The binder covers a patch of strands on the SPOR domain-containing protein from a Peptococcaceae bacterium, along with the helices and loops on either side. Small polar and hydrophobic side chains make up the middle, with a phenylalanine on one flank and an acidic helix residue on the other.

Target sequence: MADWINGPCFYVSCVDGDKFVLLAGPFRTHQEALDLVDKAAKLACKLDRKAAFYSFGTVKMADGHKQGILNKYLGV

The starting binder is a nanobody (VHH): QVQLQESGGGLVQAGGSLRLSCVASGRDARMLSVVWFRQAPGKERKFVAAIKDGDTDYAESVKGRFTISRDNAKNTVHLQMNSLKPEDTAVYYCHSVLSDDRLHYWGKGTQVTVSS

The two are predicted to dock like this:
Amino acid sequence: MADWINGPCFYVSCVDGDKFVLLAGPFRTHQEALDLVDKAAKLACKLDRKAAFYSFGTVKMADGHKQGILNKYLGV
Amino acid sequence: QVQLQESGGGLVQAGGSLRLSCVASGRDARMLSVVWFRQAPGKERKFVAAIKDGDTDYAESVKGRFTISRDNAKNTVHLQMNSLKPEDTAVYYCHSVLSDDRLHYWGKGTQVTVSS
Repeated sequence: MADWINGPCFYVSCVDGDKFVLLAGPFRTHQEALDLVDKAAKLACKLDRKAAFYSFGTVKMADGHKQGILNKYLGV
Repeated sequence: QVQLQESGGGLVQAGGSLRLSCVASGRDARMLSVVWFRQAPGKERKFVAAIKDGDTDYAESVKGRFTISRDNAKNTVHLQMNSLKPEDTAVYYCHSVLSDDRLHYWGKGTQVTVSS
């Protein structure tokens, strides 16, 4: 079973042109997501050269059903 | 919660110009990266232009006609839109991540209508 959070949670996220993408999470605290934004952004840039122009940040979500696409690479 | 505010939209004839502005009102946080999108009626929202750390990127359909710029003193980003065409008609939205909380913010949009 994938770990998920029932209730408000945070992710590291980006806006990739017209796409909104969850990079890392879910996390129970905003600080956990904040601590990983720069690491996730650097990793995204290594994997996709266009990521240099993506808008990296954090987002609060109503639940943590989805896993961030970089979780495996980030060790989360 | 703070919202981004777009302004400068309106009705203009083809070949004309408009200058859009995006601000993070009520807050002293810097907009880290700013992206403009547009959405025409019945269409998906599409990327227009971005500015990040002084670097810019544009959709191919607007290159050479639109210029994105930042006024750091006013914490404002502008989109200068020249040589406007009817196909530029859309609601224009700005998006940013603010420096203080690193959260994503969107504006409500500003209508641009280009008549032929």

Numbering runs sequentially along each chain and follows no antibody scheme. All structures here are computed, and every binding outcome is a prediction from the modelled interface rather than a measurement. Each mutant is built on the best design so far, called the template.

## Mutant 1: V35L/T56W/H104D

Binder V35 and T56 only graze target S55 and F53, respectively. H104, in CDR3, hydrogen-bonds to target S13 and lies against S13, C14, V15, F20 and G57. With V35L/T56W/H104D, predicted binding is diminished.

No reliable bound structure emerges. A carboxylate may suit the uncharged surroundings of binder position 104 poorly, but any of the three changes could be responsible.

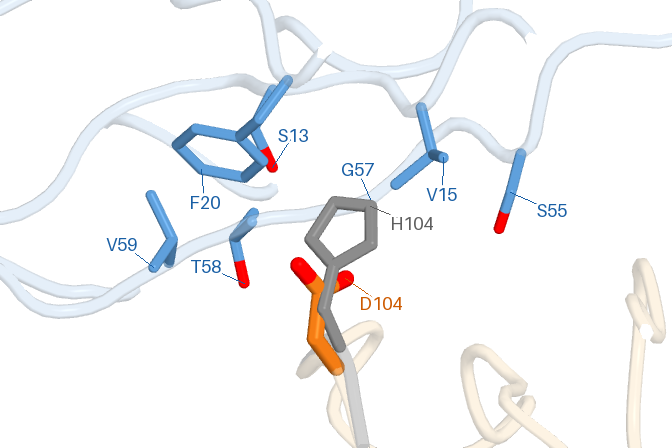
H104D near target S13, V15 and F20, with the old side chain gray, the new one orange and target residues blue. Throughout, dashed lines are the polar contacts of just the one model drawn; the discussion ignores those that don't recur across predictions.

## Mutant 2: R102N

R102, in CDR3, lies across target L34 and V37, forms a salt bridge with D38 and hydrogen-bonds through its backbone to T58. Judged against the template, R102N weakens predicted binding.

The binder can no longer be placed with confidence. Asparagine is short and neutral, so it probably cannot replace the pairing with target D38.

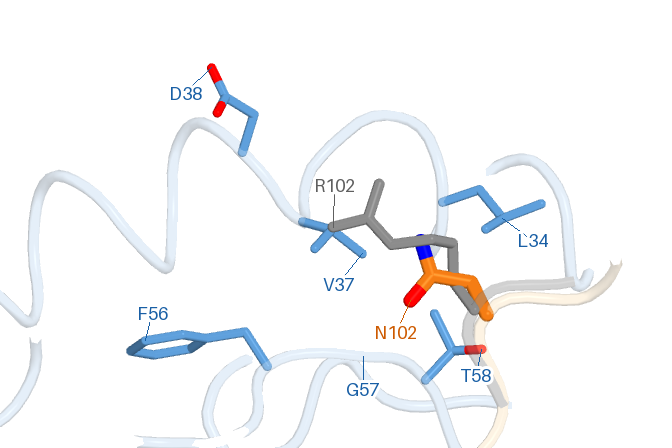
R102N beside target L34, V37, D38 and T58.

## Mutant 3: D55K/H95Q/H104N

Binder D55 rests on target F53, H95 on target V15, and H104 on the strand surface around target S13. The prediction for D55K/H95Q/H104N is unfavorable, so the starting design remains the template.

The bound arrangement is too uncertain to read. Replacing both histidines may loosen the hold on the strands, though this cannot be separated from the charge reversal in CDR2.

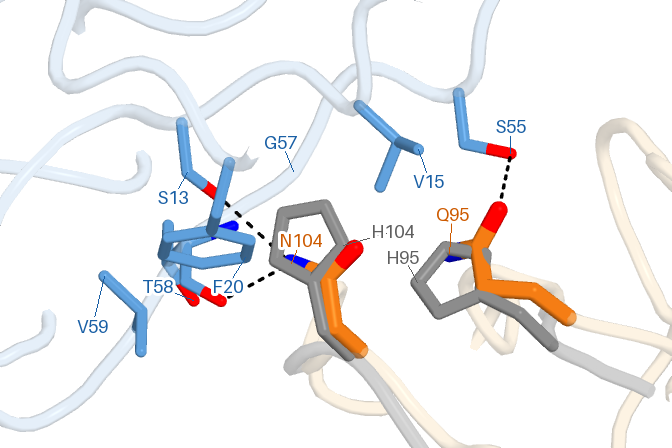
H104N and H95Q with target S13, V15, F20 and G57.

## Mutant 4: H104R

Here the binder histidine that bonds to target S13 is changed alone, to arginine. Predicted binding is greatly enhanced, and this mutant becomes the template.

R104 hydrogen-bonds to the side chains and backbones of target S13 and S55, contacts C14, F20 and V59, and pairs backbone to backbone with T58. Binder F47 gains a backbone hydrogen bond to target D18 and L103 reaches target F10, while binder F37, D57 and V97 lose some packing. Arginine's length and many hydrogen-bond donors likely let it bridge neighboring strands.

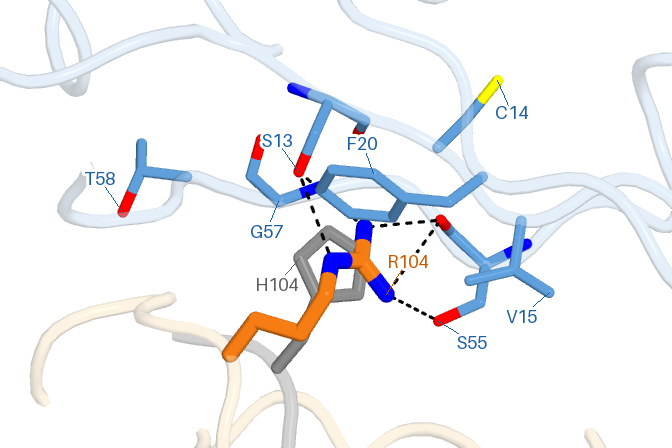
H104R among target S13, C14, F20, S55 and T58.

## Mutant 5: S33T

S33, in CDR1, hydrogen-bonds to target S55. Compared with the template, S33T improves predicted binding and is carried forward.

T33 trades that bond for packing against the same serine, and binder A50 and D57 settle onto target F53. The added methyl group may give a closer fit that outweighs the lost polar contact.

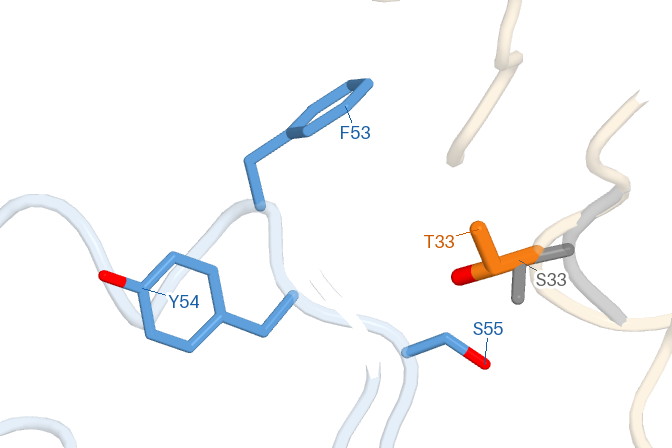
S33T next to target F53, Y54 and S55.

## Mutant 6: V35L/I51V/D55L

Binder V35 has no consistent target contact at this stage, I51 brushes target F53, and D55 leans on that ring. V35L/I51V/D55L is computed to be favorable, and all three changes enter the template.

L35 lightly touches target V15, G17 and S55, V51 makes no lasting contact, and L55 stays on target F53. Binder F47 adds packing against target D18. Leucine is a plausibly better neighbor for an aromatic ring than aspartate, but no mutant isolates that change.

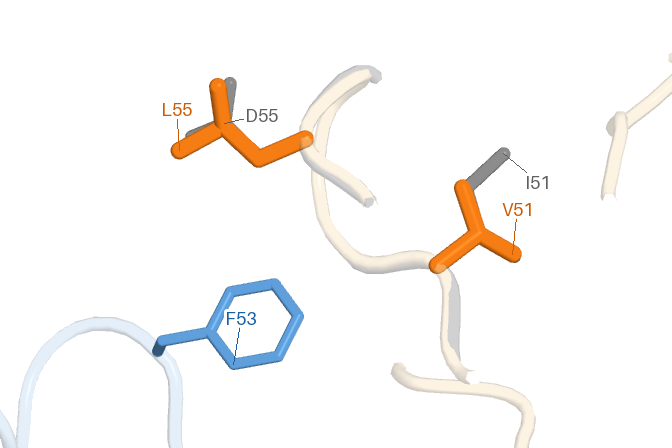
D55L and I51V beside target F53.

## Mutant 7: R102T

Binder R102 now contacts target L34, D38 and T58. With threonine in its place, predicted binding is sharply diminished.

T102 keeps the backbone hydrogen bonds to target T58 and touches L34, V37 and G57, but the D38 salt bridge is gone. Together with R102N, this suggests that the long, positive side chain is what matters.

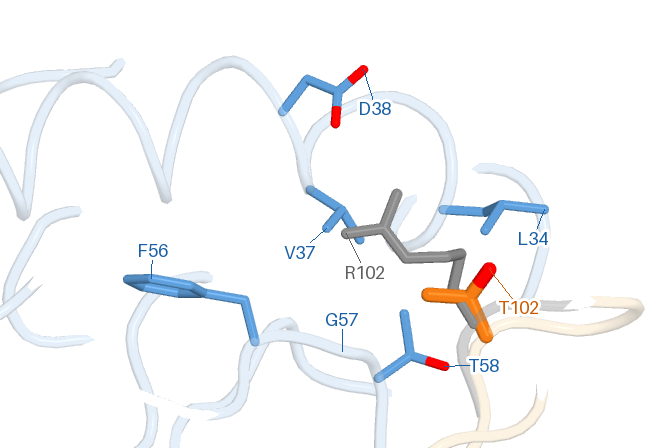
R102T with target L34, V37, D38 and T58.

## Mutant 8: R104H

Binder R104, which links target S13 and S55, returns to histidine. Against the template, R104H gives much weaker predicted binding.

H104 still bonds to target S13 but loses the hydrogen bonds to the S13 backbone, S55 and T58. Packing gained by binder L35, F37 and V97 does not compensate, and F47 and K52 lose contacts. The arginine network appears to remain important in this background.

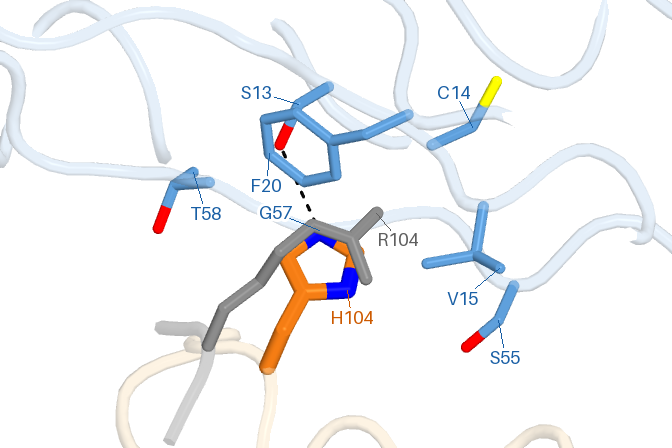
R104H among target S13, C14, F20, S55 and G57.

## Mutant 9: R104T

Besides its hydrogen bonds, binder R104 fits against target S13, C14, V15 and V59. R104T is predicted to be strongly unfavorable.

Only the backbone pairing with target T58 survives at this position. Threonine can form hydrogen bonds, but it is probably too short to reach the serines.

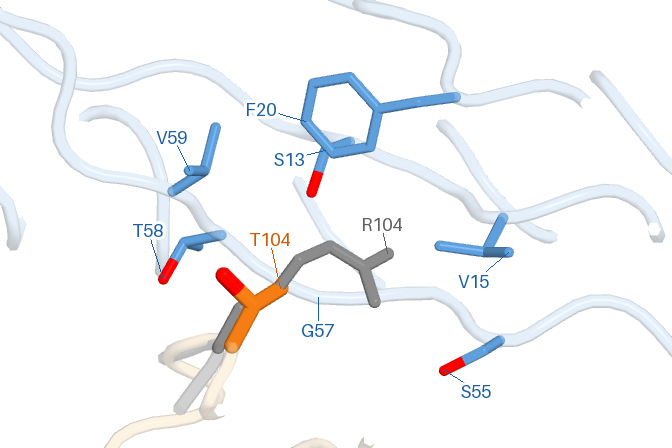
R104T near target S13, V15, S55 and T58.

## Mutant 10: L35Y

L35, in CDR1, makes glancing contact with target V15, G17 and S55. In the L35Y mutant, predicted binding falls steeply.

Y35 sits against target V15 and hydrogen-bonds to its backbone, so the contacts do not explain the loss. The ring may be too bulky for this space.

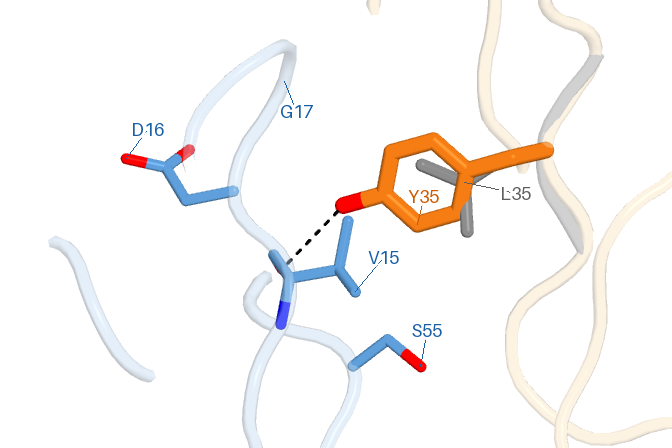
L35Y beside target V15, D16, G17 and S55.

## Mutant 11: A50S/K52P/L55V

All three CDR2 residues touch target F53, and K52 also hydrogen-bonds to the backbone of target A52 and Y54. Relative to the template, A50S/K52P/L55V lowers predicted binding.

V55 stays on the ring, but S50 loses contact and P52 only skims it, without lysine's hydrogen bonds. A looser grip around target F53 is the likely cause, with each change's share unknown.

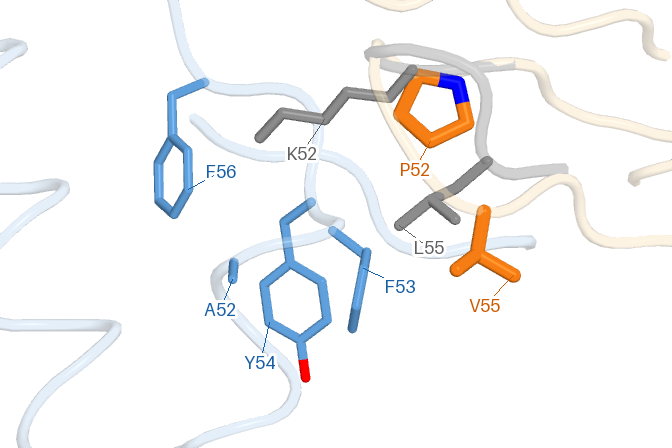
K52P and L55V with target A52, F53, Y54 and F56.

## Mutant 12: R102T/L103E/R104T

In CDR3, R102 pairs with target D38, L103 lies on target F10, T58 and V59, and R104 bridges the target serines. R102T/L103E/R104T is computed to be highly unfavorable.

There is no trustworthy bound structure to inspect. Each arginine change is already costly alone, so the result says little about L103E itself.

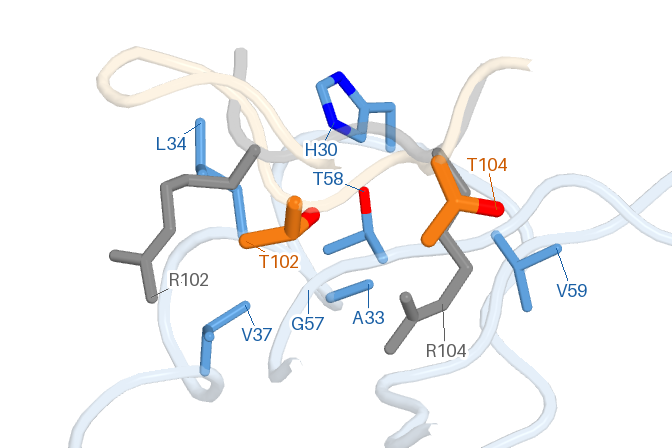
R104T and R102T, laid onto the earlier design's pose, near target H30, L34, V37 and T58.

## Mutant 13: T56I

T56, in CDR2, has only marginal contact with target F53. With T56I, predicted binding is essentially preserved, and the template keeps threonine.

I56 is just as peripheral, which probably explains why losing the hydroxyl and adding hydrocarbon makes so little difference.

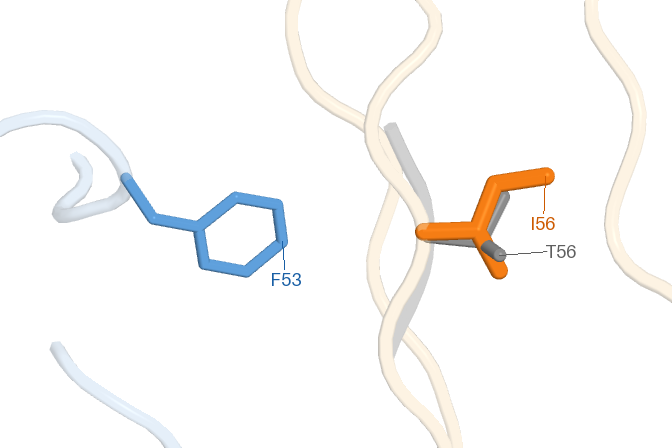
T56I near target F53.

## Mutant 14: K52V

Binder K52 lies along target F53 and bonds to the backbone on either side of it. Judged against the template, K52V greatly reduces predicted binding.

V52 still touches the ring but cannot make those hydrogen bonds. Binder F47 and R104 also lose packing against target D18 and V59, respectively. Lysine's amino group likely anchors CDR2, consistent with the loss in the mutant containing K52P.

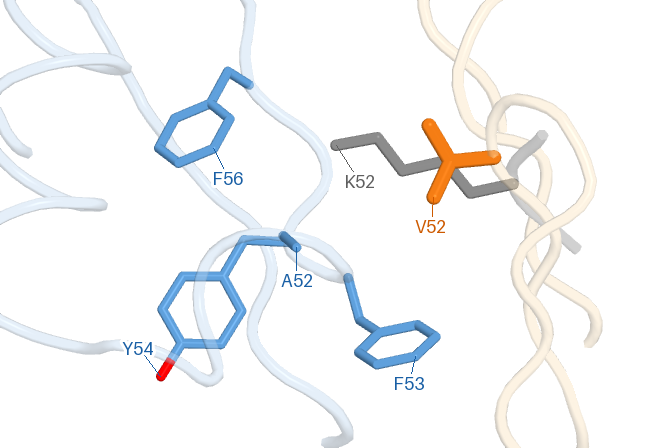
K52V beside target A52, F53 and Y54.

## Mutant 15: D101Y

D101, in CDR3, hydrogen-bonds through its backbone to target H30. The modelled effect of D101Y is unfavorable.

Y101 keeps that bond and adds packing against target H30, while binder L103 loses target V59. The ring may nudge the loop, although the contacts give no clear explanation.

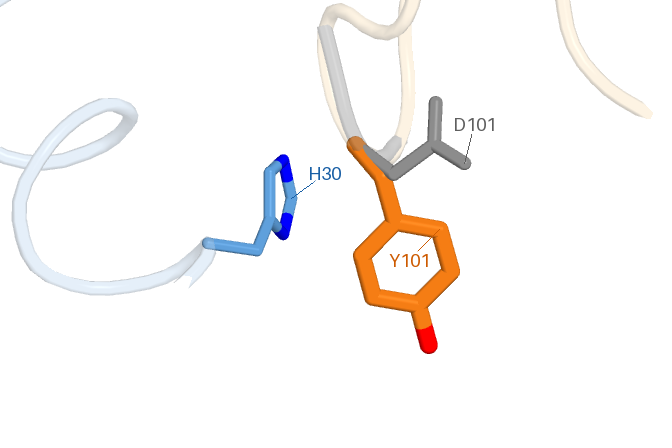
D101Y next to target H30.

## Mutant 16: R104F

Binder R104 supplies both packing and hydrogen bonds around target S13 and S55. With phenylalanine there, predicted binding is greatly diminished.

F104 lies broadly over target S13 to V15 and S55 to T58 but makes no hydrogen bonds. Binder K52 and L103 lose packing against target F53 and F10, respectively. Covering this surface apparently cannot replace bonding to its polar groups.

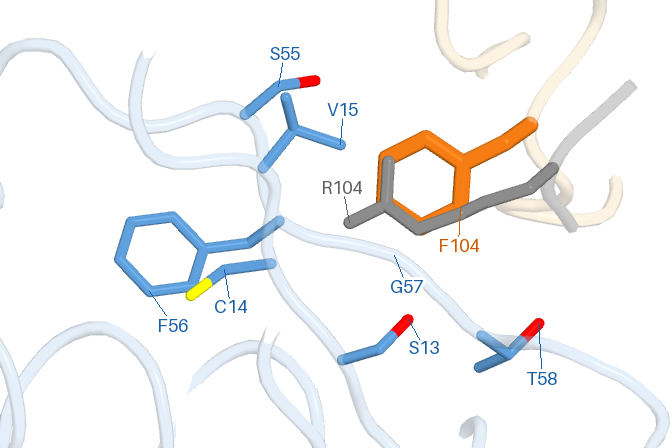
R104F among target S13, V15, S55, F56 and T58.

## The best design and what the target wants

The best design is mutant 6, which carries S33T/V35L/I51V/D55L/H104R. Its interface is modelled with confidence, and it is predicted to bind far better than the start.

Final sequence: QVQLQESGGGLVQAGGSLRLSCVASGRDARMLTVLWFRQAPGKERKFVAAVKDGLTDYAESVKGRFTISRDNAKNTVHLQMNSLKPEDTAVYYCHSVLSDDRLRYWGKGTQVTVSS

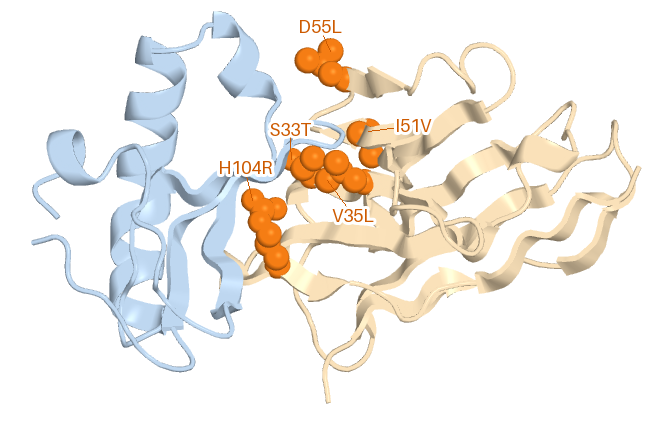
The whole final complex, with the target pale blue, the binder pale orange and side chains that differ from the start as orange spheres.

The predictions favor three long, basic side chains on the binder. R104 bridges target S13 and S55, R102 pairs with target D38, and K52 reaches the backbone of target A52 and Y54. Between the arginines, L103 rests on target F10 and V59 while the CDR3 backbone pairs with target T58.

Around these anchors, the predictions favor modest packing groups: threonine at binder position 33 against target S55 and, on evidence from combined changes only, A50 and L55 around target F53. Binder position 56 accepts either threonine or isoleucine. Binder D57 sits near the like-charged target D16, a possible liability that no mutant tests directly.

The predictions argue against shortening or neutralizing the basic anchors, even when the replacement still packs well, and against tyrosine at binder positions 35 and 101, where added contact comes with weaker computed binding.